Target: the MGS-like domain of the carbamoyl phosphate synthase large chain from Leuconostoc citreum.

Target sequence: IKVPQYGNVLFTVADADKAEAINLAKRFNNLGFALFATSGTGAHFAEQNLPVDILDKIAESDNNSVAALRSQRLQVVINTTQADDRAESDGRLIRNAAIENAVPLFTALDTVSAFLDVLESRSFTVNEMK

Starting antibody Fv, with VH and VL each numbered sequentially: VH: QVQLVQSGAEVKKPGASVKVSCKASGYSFDVYLINWMRQAPGQGLEWMGWIWPVLDFATYADKFQGRVTFTLDTSISTAYMELSRLRSDDTAVYYCARMDFQLGGLLDYWGQGTLVTVSS VL: DVVMTQSPLSLPVTLGQPASISCRSSQSLVYSPGINLLHWYLQKPGQSPQLLIYLASNRASGVPDRFSGSGSGTDFTLKISRVEAEDVGVYYCMQSFQIRPTFGQGTKLEIK

Here is the predicted structure of the unmutated complex.
């Protein structure tokens, strides 16, 4: 019986980070996480054939990242910012919502890579022991 | 074998604090979340919060926010729950349990429980 | 938070007879088609809770086949085809759909 994947991770990253984010997203997906992304990030993931659920801009619909955070749908948020982010940008609202709802928030991709190293070591160790 | 072994029973007075330990063995401690629950005499299970060791990141149920703190000592694979400003209605058995991501986030292994009695 | 409601809260049963426990969630627990993040635990007298059924319908290792789980979305059922003395205890459903899990109130099964 297939063990279901558990975990929903949201990616919303600056343009400069999108190539590295694709590799990290593949690693999450291989560990069983479902991928969510904001529209710009999601478009890049889709171009690389990653299965991704794209969440709308906060102003455009109820199917947005803040709503997902408030409903406790997301286990991890990965957000990097570029110059030009303003106080009302979606990125800033997403970061504030993650903090307010006690959802783990990564703001640096090398930290995400280290986190994934730990999670990936579990898969090999469990299989080798059993 | 996966095991969670908790510290022994405690008797406390109102206003004091209690710190319960949960020592994990038989698995990669950093990977799994540790959840804390309690059960007052004759009552159901009440979720208090969880901590994710790899992130040293905790979330708490609203009812306990401001009174409970989860901490870790990863060198000995141990999680701690500290509850402050104890009241008589905090008398309960406190449990830690591991959350398994590969099984849809279920609580697959539980500690034996720690009775905390708060009385004057 | 998702509210989990169990019925009945008290379930006296004659040995050898079937038993059925209902669990309802305040919102859908469907994670993906056919996958519901709903689990059942049994707490025998004087013991810690133990996993009985996971993902609505899968028996945990060592659980007798007289236990079965069913349901989807918001309505779930745990059935025991023939109650035995060792089945006495309190049964809890739990959702893990949200990052903050919640439990039902518990159903105390007793032999009458």
């Amino acid at each position: 019986i297939k063990v279901p994947q558990y975990g929903n991770v949201l990616f919303t990253v600056a343009d400069a980070d999108k190539a590295e984010a694709i590799n990290l997203a593949k690693r999450f997906n291989n560990l069983g996480f479902a991928l969510f992304a904001t529209s710009g990030t999601g478009a890049h993931f889709a171009e690389q054939n990653l299965p991704v659920d794209i969440l709308d801009k906060i102003a455009e619909s109820d199917n947005n990242s803040v709503a997902a955070l408030r409903s406790q749908r997301l286990q991890v948020v990965i957000n990097t910012t570029q110059a030009d982010d303003r106080a009302e940008s979606d990125g800033r609202l997403i970061r504030n919502a993650a903090i307010e709802n006690a959802v783990p928030l990564f703001t640096a991709l090398d930290t995400v890579s280290a986190f994934l190293d730990v999670l990936e070591s579990r898969s090999f160790t469990v299989n080798e022991m059993k | 074998q996966v095991q969670l072994v908790q510290s022994g029973a405690e008797v406390k007075k109102p206003g004091a604090s209690v710190k319960v330990s949960c020592k994990a063995s038989g698995y990669s401690f950093d990977v799994y979340l540790i959840n804390w629950m309690r059960q007052a005499p004759g009552q159901g299970l009440e979720w208090m919060g969880w901590i994710w060791p790899v992130l040293d990141f905790a979330t708490y149920a609203d009812k306990f926010q401001g009174r409970v703190t989860f901490t870790l000592d990863t060198s000995i694979s141990t999680a701690y729950m500290e509850l402050s400003r104890l009241r008589s209605d905090d008398t309960a058995v406190y449990y830690c349990a591991r959350m398994d991501f590969q099984l849809g986030g279920l609580l697959d292994y539980w500690g034996q429980g720690t009775l905390v009695t708060v009385s004057s | 938070d998702v509210v989990m409601t169990q019925s009945p809260l008290s379930l006296p049963v004659t040995l050898g007879q079937p038993a059925s426990i209902s669990c309802r969630s305040s919102q859908s627990l469907v994670y993906s088609p056919g996958i519901n993040l709903l689990h059942w635990y049994l707490q025998k007298p004087g013991q810690s809770p133990q996993l009985l059924i996971y993902l609505a319908s899968n028996r945990a290792s060592g659980v007798p086949d007289r236990f079965s789980g069913s349901g989807s979305g918001t309505d779930f059922t745990l059935k025991i085809s023939r109650v035995e003395a060792e089945d006495v205890g309190v049964y809890y459903c739990m959702q893990s759909f949200q990052i903050r899990p919640t439990f039902g109130q518990g159903t105390k099964l007793e032999i009458k």

All structures here are modeled and all binding effects computed, not measured.

## Round 1

What happens when VH G105I is combined with VL L55F?

Result: Computed binding goes down sharply, and the starting design remains the parent sequence. VH G105 in CDR-H3 only grazes target Y6, while VL L55 in CDR-L2 rests on target P4. Both substitutions add bulk and may crowd this loop, but the variant cannot be placed reliably on the target, so the cause is uncertain.

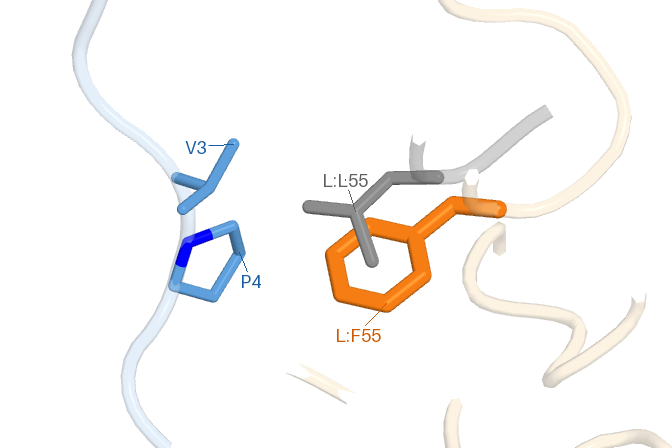
VL L55F beside target V3 and P4, with the old side chain in gray, the new one in orange and target residues in blue. Each close-up shows one of several predicted models, with close polar atoms joined by dashes; the text goes by what most predictions agree on, which may be fewer bonds.

## Round 2

How do VL P33N and VL I35V, both in CDR-L1, affect binding?

Result: The pair is computed to be favorable and is carried forward. VL P33 has no lasting target contact, whereas asparagine hydrogen-bonds to the backbone of target Q5. The shorter VL V35 loosens the contact with target P4. An amide can donate a hydrogen bond where proline cannot, which plausibly helps, though neither substitution is tested alone.

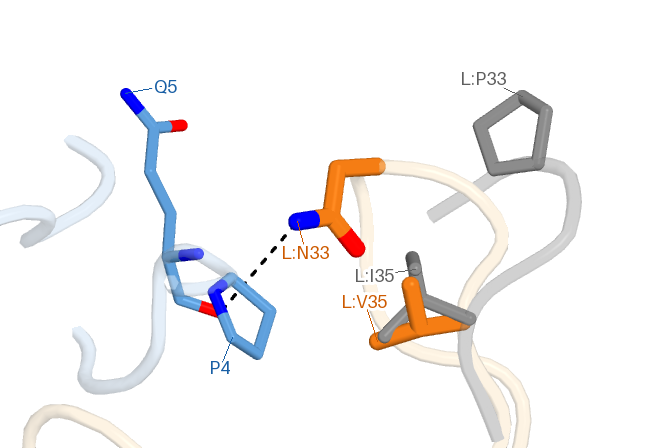
VL P33N and I35V near target P4 and Q5, with the old binder laid onto the new pose.

## Round 3

What comes of pairing VH L55N with VH T59L in CDR-H2?

Result: These substitutions are expected to reduce affinity greatly and are dropped. In the parent sequence, VH L55 lies against target P104, F106 and F115, and VH T59 just reaches target A102. The variant has no dependable binding arrangement. A polar asparagine probably suits that hydrophobic patch poorly, although the new leucine may share responsibility.

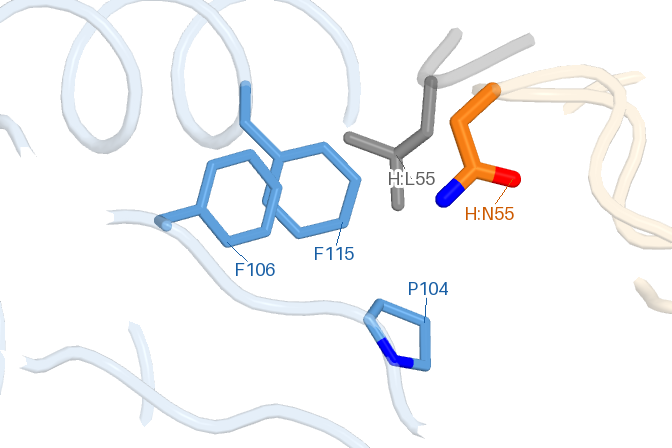
VH L55N beside target P104, F106 and F115.

## Round 4

How does the design respond to VH F57V with VL L55W?

Result: Computed binding goes down steeply, so the parent sequence stays. The VH F57 ring in CDR-H2 covers target A102, V103 and P104, and VL L55 meets target P4. Valine offers less nonpolar surface, and tryptophan may be too large, as phenylalanine may be in round 1. With no trustworthy model of the complex, both ideas remain inferences.

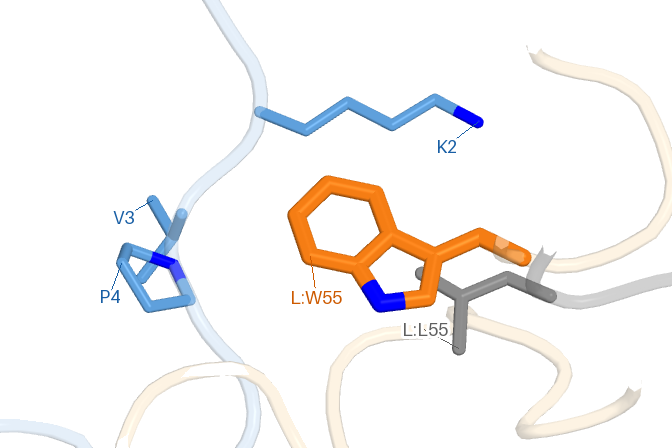
VL L55W next to target K2, V3 and P4.

## Round 5

What is the effect of VH Y32L together with VL I99A?

Result: The combination is computed to be unfavorable and is not kept. VH position 32 in CDR-H1 contacts target R122 with either side chain. In CDR-L3, alanine preserves the backbone hydrogen bond to target Q72 and the contact with target Q75, but loses isoleucine's packing against target Q72 and R73. VH F101 also leaves target L119, so thinner packing may explain the decline.

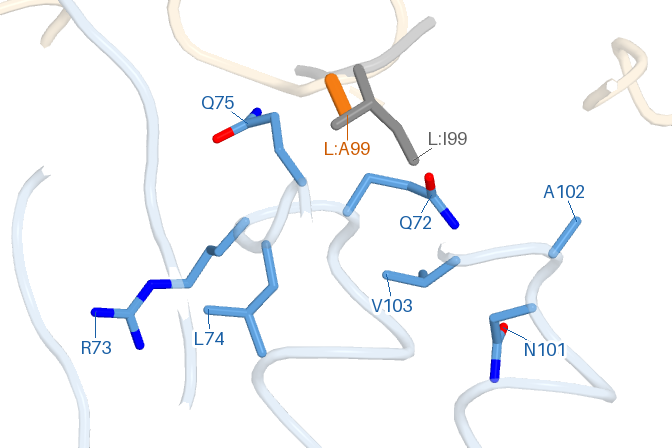
VL I99A with target Q72 to Q75 and N101 to V103.

## Round 6

Where do VH W52V and VL Y31T take the design?

Result: A large reduction in affinity is expected, and the parent sequence stands. VH W52 in CDR-H2 leans on target F115 and L119. VL Y31 in CDR-L1 lies along target Q5 to G7 and hydrogen-bonds to the G7 backbone. Removing two aromatic side chains may leave gaps, but the variant is too uncertainly placed to show which matters.

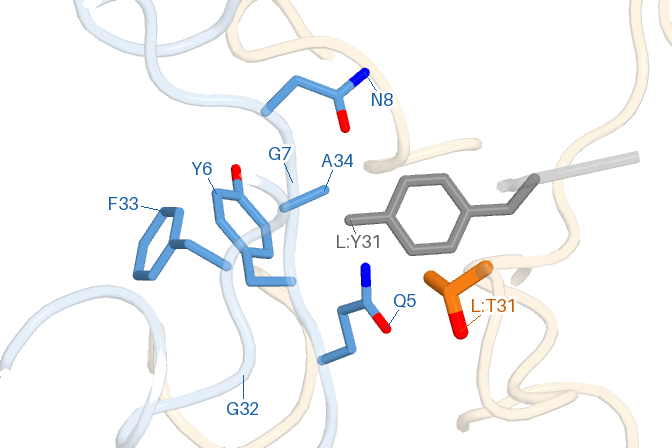
VL Y31T with target Q5 to N8 and G32 to A34.

## Round 7

What if VH Y32R accompanies VL Y31F?

Result: This pair is computed to be strongly unfavorable and is set aside. VH Y32 sits against target R122, so arginine there could bring two positive charges together. Phenylalanine at VL position 31 keeps the ring but has no hydroxyl to offer the target G7 backbone. No reliable complex emerges to distinguish these possibilities.

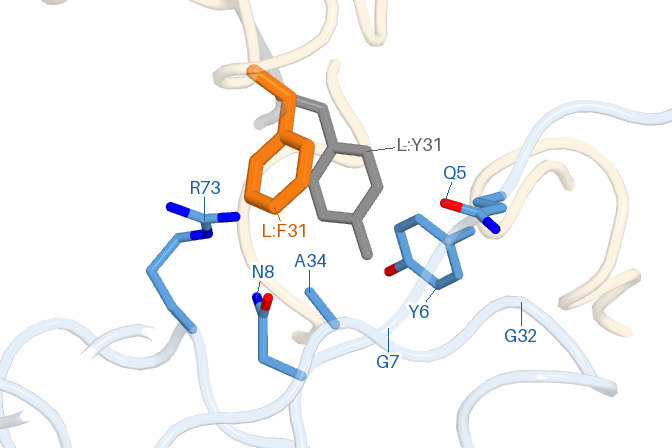
VL Y31F near target Q5 to N8, G32, A34 and R73, with the variant laid onto the earlier design's pose.

## Round 8

How do VH L103H and VL R100N fare?

Result: Computed binding goes down by a wide margin, and neither is retained. VH L103 in CDR-H3 merely brushes target P4, while histidine contacts target V3 and M129. In CDR-L3, asparagine hydrogen-bonds to target Q72, as arginine does, and also packs against it. The interface appears to gain contacts, so they do not explain the result.

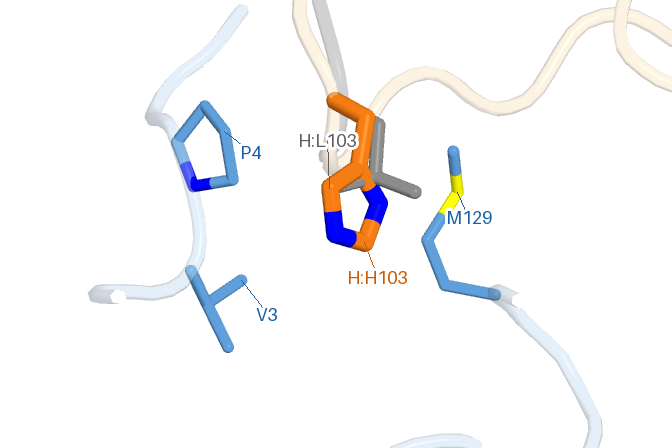
VH L103H among target V3, P4 and M129.

## Round 9

What do VH D30K and VH L33Q do in CDR-H1?

Result: They are expected to enhance affinity, and both join the parent sequence. VH position 30 skims target V118 before and after, and VH position 33 has no stable target contact in either form. Elsewhere, VH W52 gains target V76, while VH D100 loses its salt bridge to target R122 and VH Q102 loses its hydrogen bond and packing there. These contacts give no clear reason for the gain.

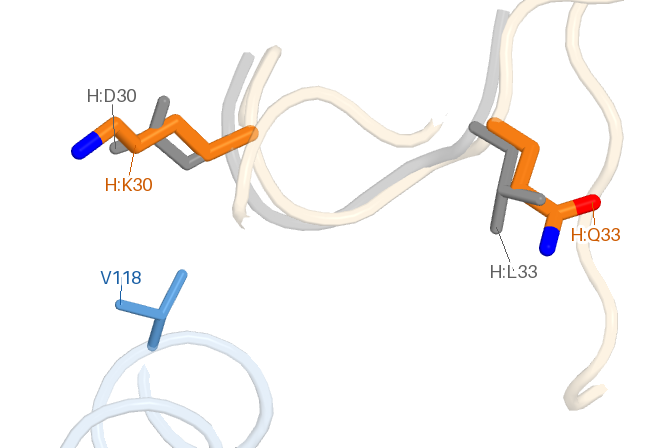
VH D30K and L33Q with target V118.

## Round 10

Does binding change with VH R98S and VL R100Y?

Result: The substitutions are computed to be highly unfavorable and are discarded. Serine in CDR-H3 removes a positive charge near target R122, which would ordinarily ease repulsion. Tyrosine at VL position 100 still touches target Q72 but loses arginine's hydrogen bond to it. That loss may contribute, or VH R98 may help to shape its own loop.

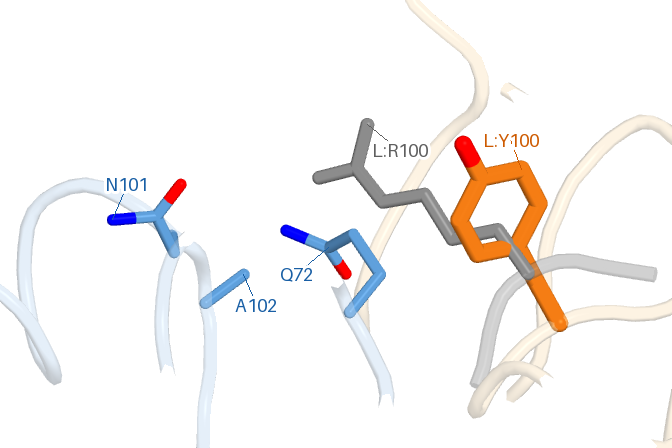
VL R100Y beside target Q72, N101 and A102.

## Round 11

What follows from VH T59F plus VH F101I?

Result: Computed binding goes down markedly, leaving the parent sequence in place. Phenylalanine at VH position 59 makes fuller contact with target A102. In CDR-H3, VH F101 spans target Y6, F33 and L119, but isoleucine reaches only Y6. Losing that aromatic bridge is a plausible cost, and the pair fares poorly even though VH D100 regains its salt bridge to target R122.

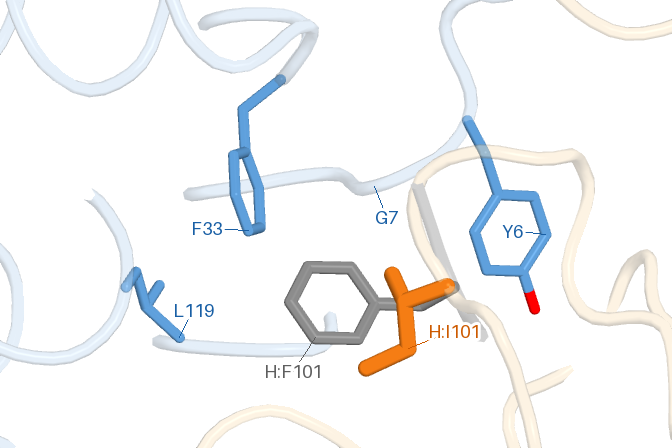
VH F101I with target Y6, G7, F33 and L119.

## Round 12

How does VL R100Y behave when its partner is VL S32K?

Result: This pairing is expected to reduce affinity and is not adopted. VL S32 in CDR-L1 hardly reaches target A34, whereas lysine lies against target A34 and F36 and forms a salt bridge with target D53. Tyrosine again loses the hydrogen bond to target Q72. Its presence in two unfavorable pairs makes it suspect, without isolating its effect.

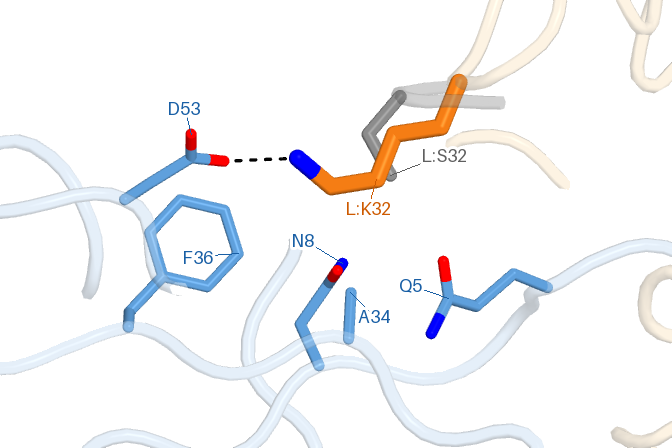
VL S32K near target Q5, N8, A34, F36 and D53.

## Round 13

What is the outcome of VL L37H with VL Q98N?

Result: Computed binding goes down, and the parent sequence is unchanged. Histidine in CDR-L1 keeps leucine's contact with target Y6 and adds a hydrogen bond to the target Q5 backbone. The shorter asparagine in CDR-L3 still meets target Q72 but loses the bond to the target S71 backbone. VL Y31 also gives up target Y6 and its bond to target G7, so the losses may outweigh the gains.

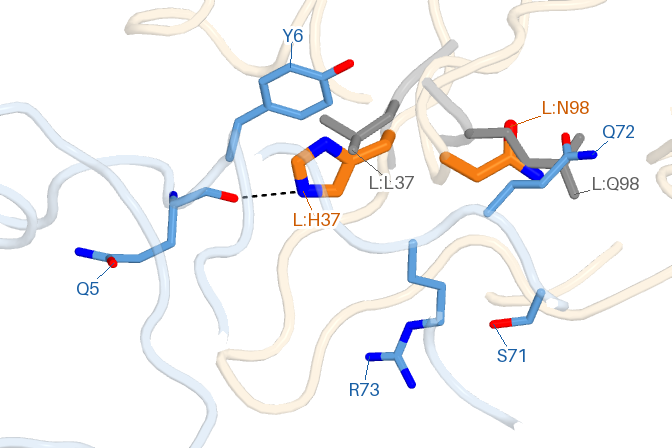
VL Q98N and L37H with target Q5, Y6 and S71 to R73.

## Round 14

What happens with VH T59A and VL Y31V?

Result: Computed binding goes up, and this variant becomes the parent sequence. VH position 59 remains at the fringe of target A102. Valine keeps only target Q5, surrendering tyrosine's packing against target Y6 and G7 and its hydrogen bonds to target G7 and N8. However, VL S32 now hydrogen-bonds to target Q5, and VL N33 to target K2 and V3. The smaller residue may let CDR-L1 settle along this segment, though the alanine could also contribute.

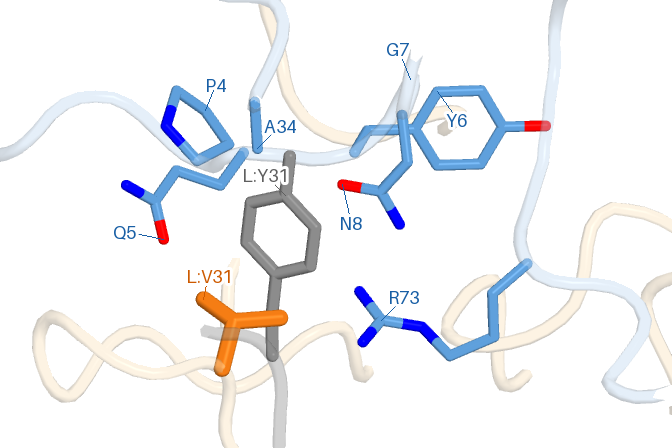
VL Y31V beside target P4 to N8, A34 and R73.

## Round 15

How does a variant with VH G105L and VL V31T compare?

Result: The pair is computed to be roughly neutral and is not carried forward. Leucine packs against target Y6, which glycine only grazes, while threonine loses valine's contact with target Q5. The binder shifts, and VL V35 gains target Y6 as VH M99 and F101 lose it. These exchanges may cancel. Evidently neither a larger residue at VH position 105 nor VL T31 always brings the predicted losses of rounds 1 and 6.

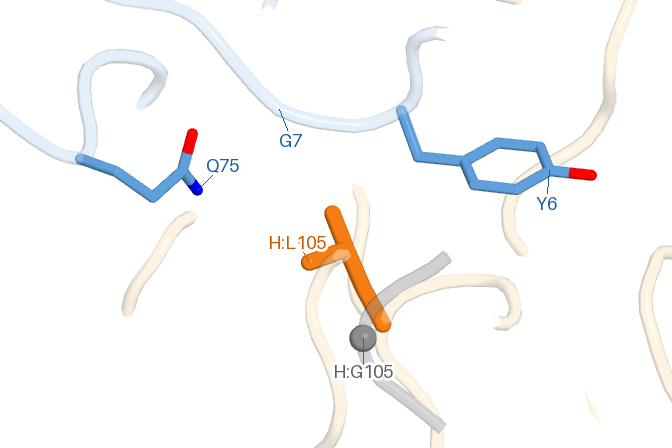
VH G105L with target Y6, G7 and Q75.

## Round 16

What does combining VH W52L and VL S96M do?

Result: It is expected to reduce affinity substantially, so the parent sequence is kept. Leucine contacts target P104 in place of tryptophan's target F115, and methionine in CDR-L3 loses serine's contact with target Y6. The binder moves, and VH V54 leaves target V118. Together with round 6, this suggests that the large VH W52 ring matters, though it is never replaced alone.

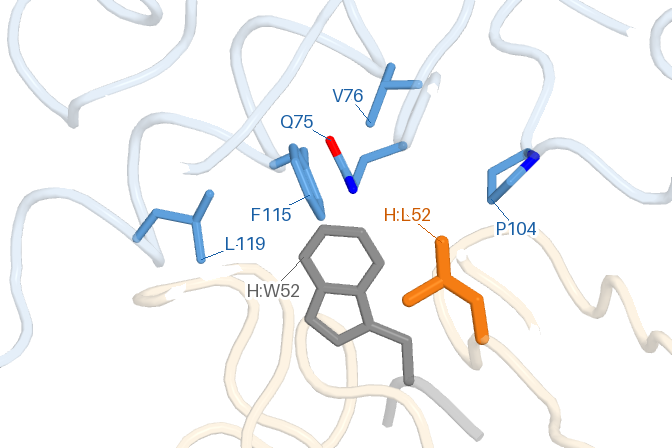
VH W52L among target Q75, V76, P104, F115 and L119.

## The overall best design

The round 14 variant ranks highest, with computed binding far above that of the start. It carries VH D30K, L33Q and T59A, and VL Y31V, P33N and I35V.

Final sequence: VH: QVQLVQSGAEVKKPGASVKVSCKASGYSFKVYQINWMRQAPGQGLEWMGWIWPVLDFAAYADKFQGRVTFTLDTSISTAYMELSRLRSDDTAVYYCARMDFQLGGLLDYWGQGTLVTVSS VL: DVVMTQSPLSLPVTLGQPASISCRSSQSLVVSNGVNLLHWYLQKPGQSPQLLIYLASNRASGVPDRFSGSGSGTDFTLKISRVEAEDVGVYYCMQSFQIRPTFGQGTKLEIK

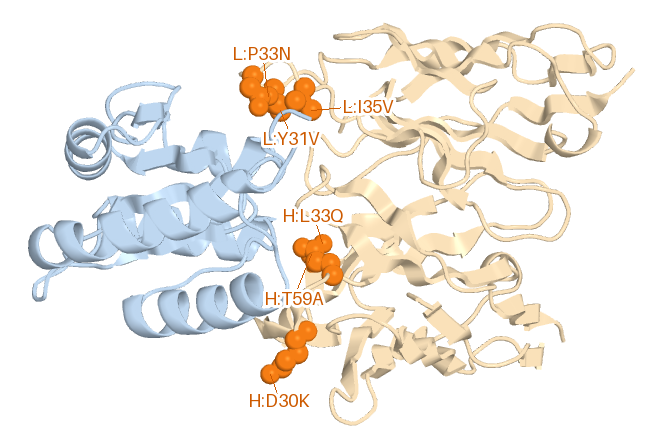
The whole final complex, with the target in pale blue, the binder in pale orange and side chains that differ from the start as orange spheres.

## What this target wants

The predictions favor hydrophobic coverage of target A102 to P104, F106, F115 and V118, supplied by VH W50, W52, V54, L55 and F57. They also favor an aromatic ring at VH position 101, bridging target Y6, F33 and L119.

Along target K2 to Y6, the preferred design combines compact aliphatic residues (VL V31, V35, L37 and L55) with small hydrogen-bonding ones (VL S32 and N33). At target Q72 to Q75, it uses backbone hydrogen bonds from CDR-L3, branched nonpolar packing from VL I99 and a hydrogen bond from VL R100.

The predictions argue against smaller or polar replacements for VH W52, L55, F57 and F101, aromatic rings at VL position 55, trimming VL I99, and the tested replacements of VH Y32 and VL R100. Each caution rests on paired substitutions, and added contacts alone do not guarantee better computed binding.